# Substitutions in a nanobody against an EthD domain protein

The target is an EthD domain-containing protein from Pseudonocardiaceae.

Target sequence: MIKYIALYRRPSDPDFDARYLASHLPLVAKTPGLVRTELGRVTRTYLPGFLGDAEPHLIAEMYFESHESMRAALRTPEWKAAGENLAEIGGIELVAMFAAEILDYSAPDADR

Starting nanobody, numbered sequentially along the chain: EVQLVESGGGLVQAGGSLRLSCVASGISISRSVLAWYRQPPGNERDWVATIVGDETYYADSVKGRFTVSRDNAKNTLYLQMNSLEPEDTATYYCWDLNRNIWGQGTLVTVSS

Computed backbone of the complex, before any changes:
């Protein structure tokens, strides 16, 4: 299981979260191969300074079954449309994006 | 299996009120990002309101008239609609972002 992670700095526009929830996330949800999405609001920074003066604000985690599934999904028109919308709402200037493998994830064939 | 089921729609006169319910089964909604959307006859789905934790967000067209809330013990999302106008006539849907699940909708008709 792979996570595509978007970490957002605090926006200067107080309406950013509303636009993100209303227009961006529904477009992301149309992406073929997306298993689920998780959204977290940052409530506290314990060791500040990693982001310089910026404060972390919001984390979106998009789950895919594999790196190959994720790469295929990122080439879809649906994902491209979500990316264009993110630019329209001002999210590109706020975001760092990266993928991570879940190290303690049991594969579908693994016993539990 | 996971389902969202809306109820509480119906015919109401302008200026009236309705409360919509969205009952989830197969999941706990306590950690979900939940939203209401509406589809007016012959139009696209429009965003109405979103609840994230204790925070709520509203479309400009419904601010001050509609209130979204959640009862985690009943696993139910609510939309309280006050001061209804004919323009509020639509099929209302609930949406779970985390699992990308939509309900089947409930029709609200506001007569003049």
């Amino acid at each position: 299981m792979i996570k595509y992670i978007a970490l957002y700095r605090r926006p200067s526009d107080p309406d950013f979260d509303a636009r993100y929830l209303a227009s961006h996330l529904p477009l992301v949800a149309k992406t073929p191969g997306l298993v689920r999405t998780e959204l977290g609001r940052v409530t506290r920074t314990y060791l500040p300074g990693f982001l310089g003066d910026a404060e972390p604000h919001l984390i979106a985690e998009m789950y895919f079954e594999s790196h190959e599934s994720m790469r295929a999904a990122l080439r879809t028109p649906e994902w491209k449309a979500a990316g264009e919308n993110l630019a329209e709402i001002g999210g590109i200037e706020l975001v760092a994006m990266f993928a991570a493998e879940i190290l303690d994830y049991s594969a579908p064939d693994a016993d539990r | 299996e996971v389902q969202l089921v809306e109820s509480g729609g119906g015919l109401v006169q302008a200026g009236g009120s309705l409360r919509l319910s969205c009952v989830a089964s197969g999941i706990s909604i306590s950690r979900s990002v939940l939203a209401w959307y509406r589809q007016p006859p012959g139009n696209e789905r429009d965003w109405v309101a979103t609840i994230v934790g204790d925070e709520t967000y509203y479309a400009d067209s419904v601010k001050g008239r509609f209130t979204v809330s959640r009862d985690n013990a009943k696993n139910t999302l609510y939309l309280q609609m006050n001061s209804l106008e004919p323009e509020d006539t639509a099929t209302y849907y609930c949406w779970d972002l985390n699992r990308n699940i939509w309900g089947q909708g409930t029709l609200v008709t506001v007569s003049s």

All structures and binding effects described here are computed predictions, and none has been measured.

## Trial 1: N98Q

Binder N98, in CDR3, hydrogen-bonds to the backbone of target strand residue T37, partly through its own backbone. With glutamine here, predicted binding is reduced. The variant cannot be placed reliably on the target, but the longer side chain may fit the strand pairing poorly. The starting design remains the template.

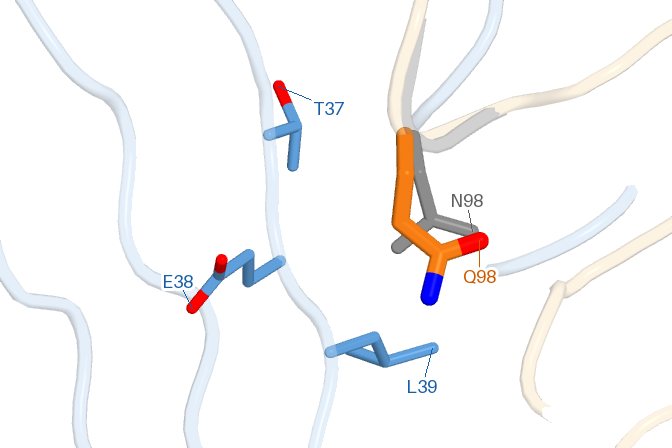
N98Q beside target T37, E38 and L39, with the old side chain in gray, the new one in orange and target residues in blue. Each close-up shows one of several predicted models, with close polar atoms joined by dashes; the text goes by what most predictions agree on, which may be fewer bonds.

## Trial 2: R99Y

The next CDR3 residue, R99, has no consistent contact with the target. Tyrosine leaves predicted binding essentially unchanged and is not kept. The modelled complex is too uncertain to show what the ring touches.

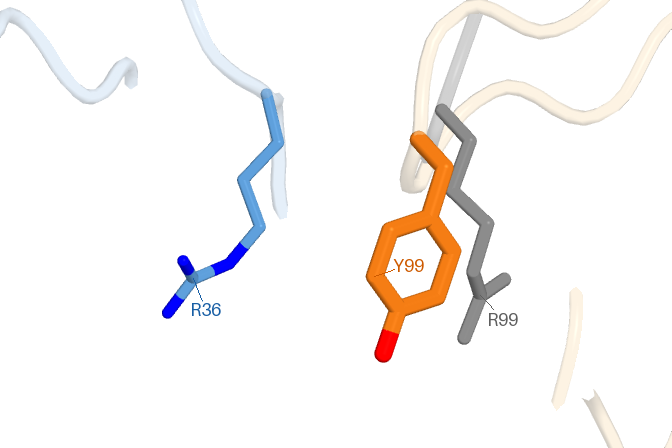
R99Y with target R36.

## Trial 3: V52F

In CDR2, binder V52 only grazes target L21. The phenylalanine variant is predicted to bind far more tightly and becomes the template. F52 lies against target L39, G40, R41 and L58 and makes a backbone hydrogen bond to R41, while binder E55 also settles against R41. The ring probably covers a largely nonpolar strand surface beyond valine's reach, helped by the absence of a side chain on G40.

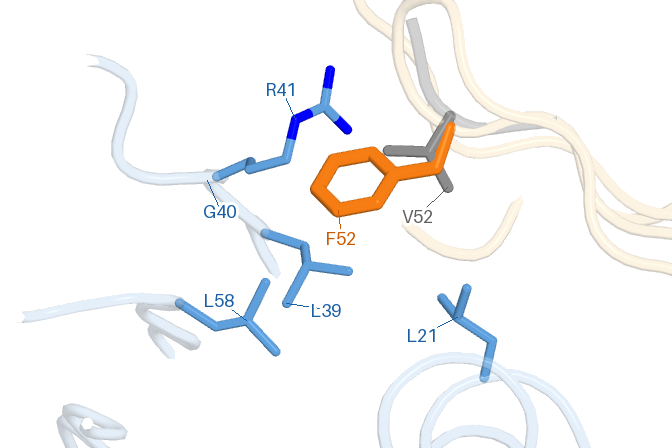
V52F among target L21, L39, G40, R41 and L58.

## Trial 4: G53D

Binder G53, next in CDR2, makes marginal contact with target R41. Aspartate scores below the template and is dropped. Despite the opposite charges, D53 forms no lasting contact with R41 or any other target residue. The loop may depend on glycine's backbone flexibility.

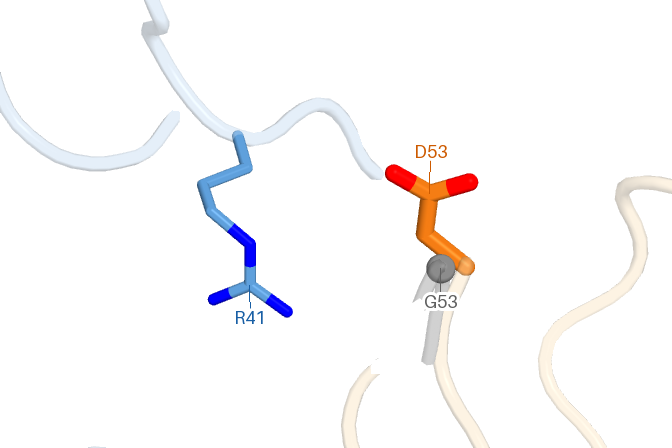
G53D with target R41.

## Trial 5: G53Y

The same glycine at the edge of target R41 becomes tyrosine. This is a much poorer predicted binder, with no dependable position on the target. Since both a small acid and a large ring do worse, the loop probably needs a backbone shape or tight clearance that suits glycine, which stays.

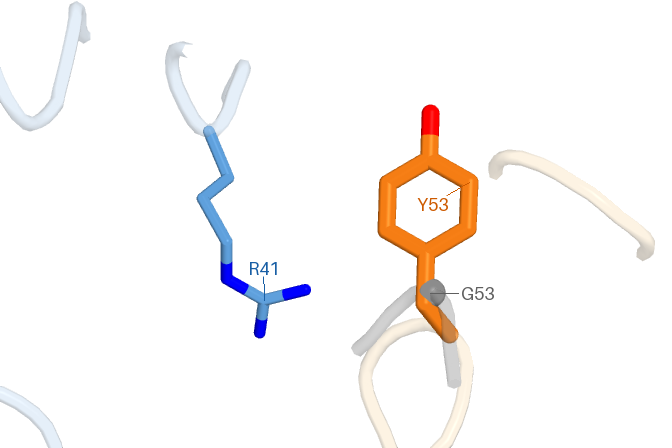
G53Y with target R41.

## Trial 6: N98Q

Glutamine again replaces the asparagine bonded to the backbone of target T37, now with F52 present. Predicted binding is greatly reduced, and N98 is retained. The binding geometry is again uncertain, but the added CDR2 contacts evidently do not make up for lengthening this side chain.

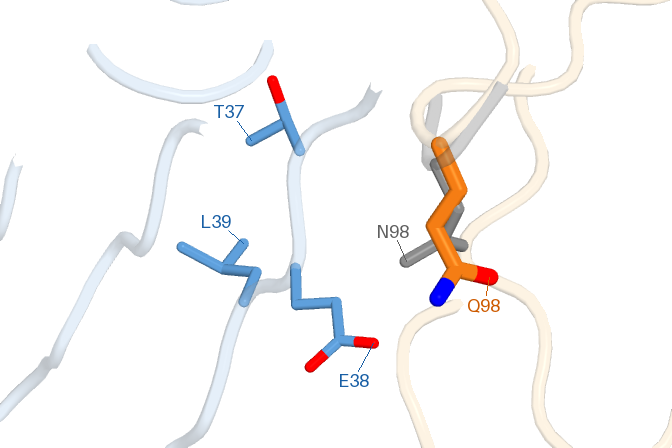
N98Q near target T37, E38 and L39.

## Trial 7: Y57I

Binder Y57, in CDR2, rests on D17, A18 and L21 of a target helix. Isoleucine scores far below the template and is discarded. No well-defined complex emerges, though a branched aliphatic side chain plausibly covers less of the helix than a flat ring does.

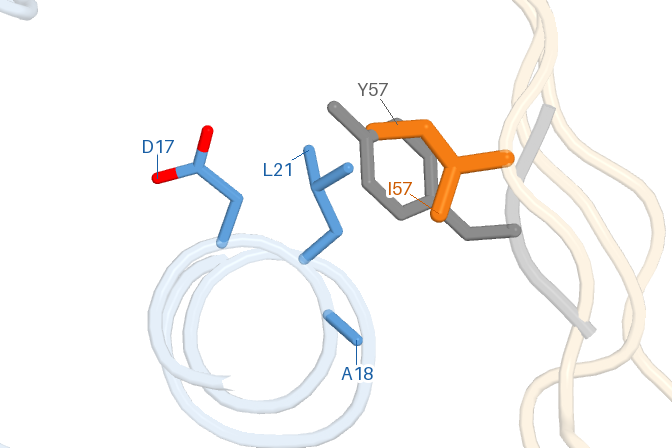
Y57I against target D17, A18 and L21.

## Trial 8: N98F

Phenylalanine takes the place of binder N98, the hydrogen-bonding partner of target T37. The substitution is predicted to destabilize the complex severely and is set aside. Its contacts cannot be assigned with confidence. Taken with glutamine, it suggests that this site needs a short polar side chain.

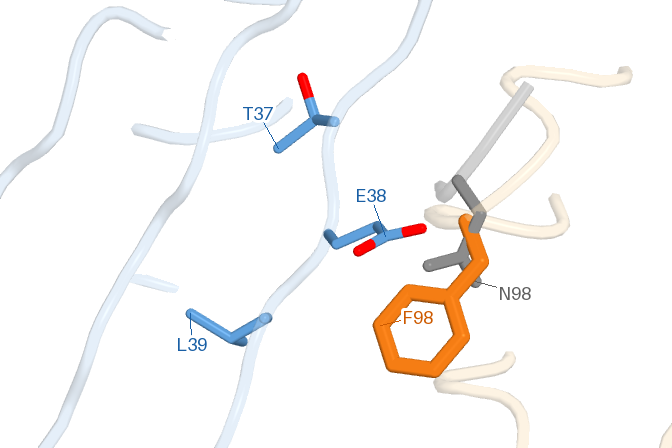
N98F beside target T37, E38 and L39.

## Trial 9: F52D

Aspartate replaces the binder ring that covers target L39, G40, R41 and L58. The variant is predicted to bind far more weakly, so F52 stays. Its placement is unresolved, but it likely gives up nonpolar contact and puts a charge beside leucines, a cost that nearby R41 does not appear to offset.

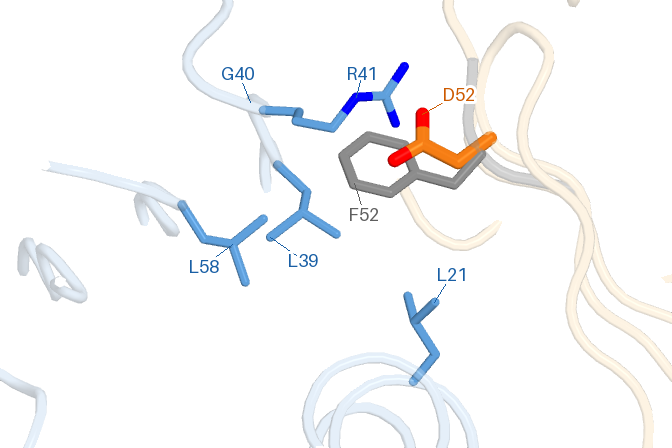
F52D laid onto the earlier design's pose, with target L21, L39, G40, R41 and L58.

## Trial 10: Y57V

Binder Y57, lying across target D17, A18 and L21, is changed to valine. Predicted binding is sharply reduced, and the template keeps its tyrosine. As with isoleucine, no trustworthy arrangement is found. Hydrophobicity alone seems insufficient, although these variants do not separate the ring's role from the hydroxyl's.

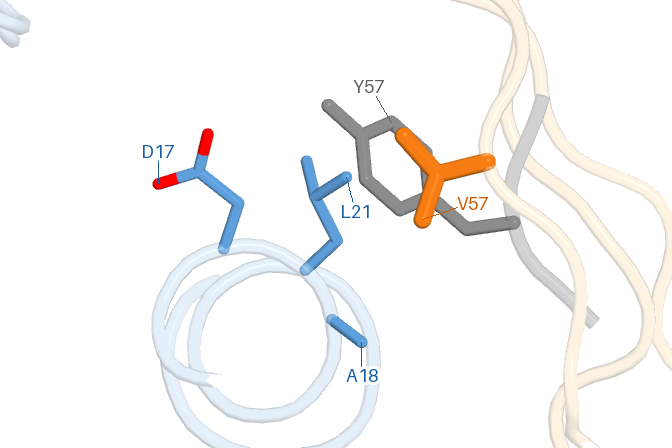
Y57V against target D17, A18 and L21.

## Trial 11: R99Y

In the template carrying F52, binder R99 sits near target R36, bringing positive charges together. With tyrosine, predicted binding is improved, and the substitution is carried forward. Y99 leans on R36, and new contacts join binder F52 to target L21, W95 to L25 and L97 to T37. The ring probably replaces repulsion with favorable contact along the arginine. The same substitution was neutral in trial 2, so its benefit may depend on how the F52 design sits.

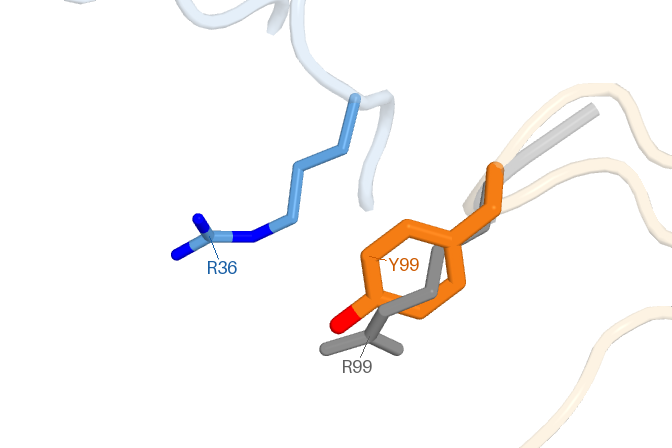
R99Y next to target R36.

## Trial 12: W95R

At the base of CDR3, binder W95 covers target helix residues L25 and P26. Arginine gives a far poorer predicted binder and is not adopted. R95 holds only P26. Binder V33 now reaches L25 and L97 reaches P26, but F52 leaves L58, L97 leaves T37, and framework Y37 loses its hydrogen bond to the backbone of target A22. Exchanging a broad ring for a flexible, charged chain appears to shift the whole interface.

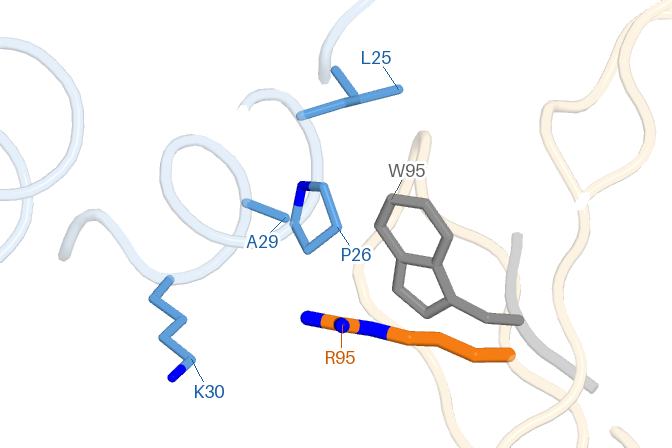
W95R with target L25, P26, A29 and K30.

## Trial 13: D54Y

Binder D54, in CDR2, just brushes target R41. The tyrosine variant scores above the template and replaces it. Y54 itself has no persistent target contact. Elsewhere, binder Y57 regains a hydrogen bond to R41 that the starting design had, and F52 loses contact with L21. The contacts do not clearly explain the gain, which may come indirectly through the loop's shape.

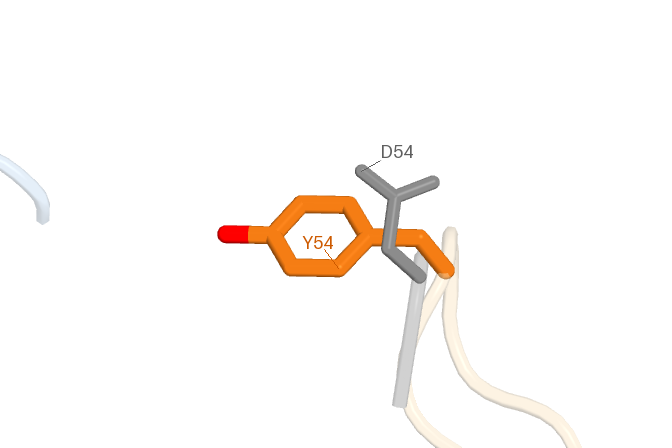
D54Y, with no target residue close enough to be drawn.

## Trial 14: L97V

Binder L97, in CDR3, spans target L25 on the helix and T37 on the strand. The valine variant is predicted to bind more weakly and is dropped. V97 keeps L25 but not T37. Binder W95 gains contact with A29, while E55 loses its salt bridge to R41. Valine is probably too short to bridge helix and strand.

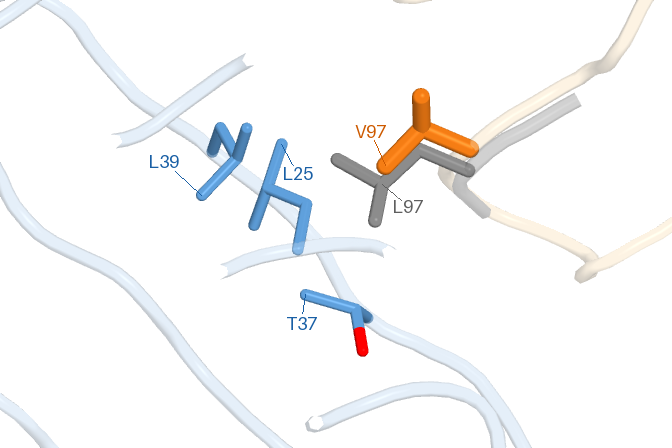
L97V with target L25, T37 and L39.

## Trial 15: L97R

The same leucine between target L25 and T37 becomes arginine. This is predicted to destabilize the complex strongly, so L97 remains. The variant has no reliable docked position. With the valine result, this suggests that the site needs both sufficient reach and nonpolar character.

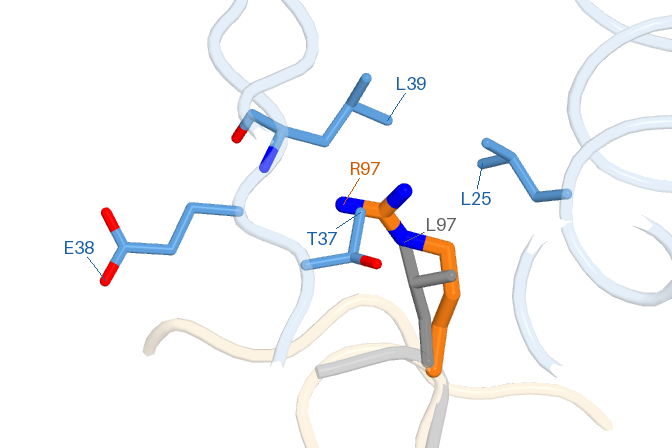
L97R laid onto the earlier design's pose, with target L25, T37, E38 and L39.

## Trial 16: V33A

In CDR1, binder V33 sits against target L39. Alanine scores far below the template and is not kept. A33 has no stable target contact, binder Y57 loses its hydrogen bond to R41, and W95 comes away from L25. Valine's methyl groups likely fill a space that helps seat the neighboring loops.

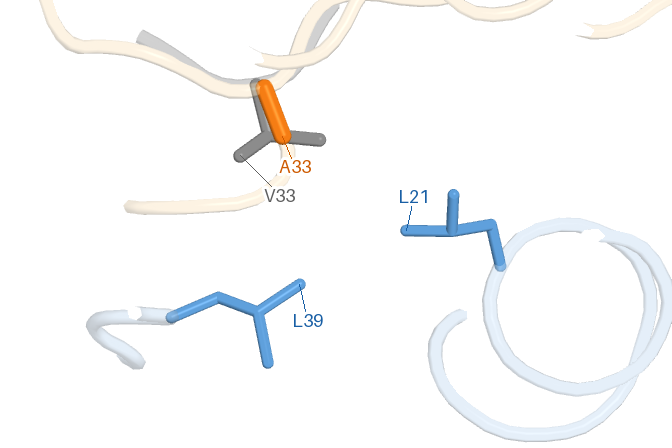
V33A with target L21 and L39.

## The final design

The best design carries V52F/D54Y/R99Y. It is a far better predicted binder than the starting nanobody, and its interface is modelled with confidence.

Final sequence: EVQLVESGGGLVQAGGSLRLSCVASGISISRSVLAWYRQPPGNERDWVATIFGYETYYADSVKGRFTVSRDNAKNTLYLQMNSLEPEDTATYYCWDLNYNIWGQGTLVTVSS

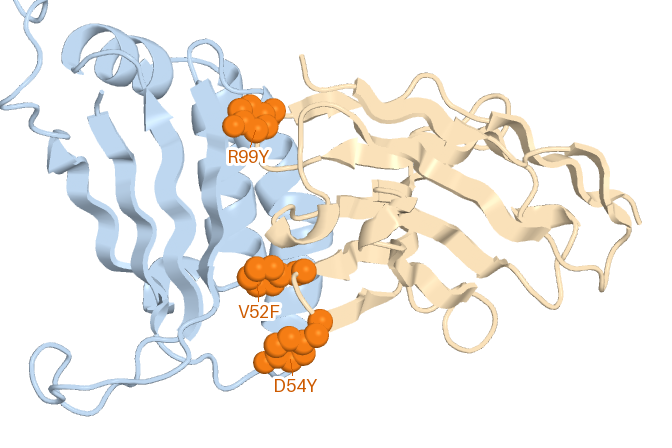
The whole final complex, with the target in pale blue, the binder in pale orange and side chains that differ from the start as orange spheres.

## What this target wants

On the target's strands, the predictions favor an aromatic ring at binder position 52, covering L39, G40, R41 and L58, the source of the largest gain. They also favor valine at 33 against L39, asparagine at 98 along the T37 backbone, and tyrosine at 99 against R36.

On the helical surface, they favor broad rings: binder Y57 over D17, A18 and L21, and W95 over L25 and P26. Leucine at 97 links L25 to the strand at T37. Glycine is preferred at 53, and tyrosine at 54 helps without steady contact of its own.

Other binder contacts are present but untested by substitution: E55 forms a salt bridge with target R41, T50 touches L21, Y37 and W47 meet A22, and N100 holds A29.

The predictions disfavor charged replacements at 52, 95 and 97, smaller side chains at 33, 57 and 97, larger ones at 53 and 98, and a positive charge beside target R36.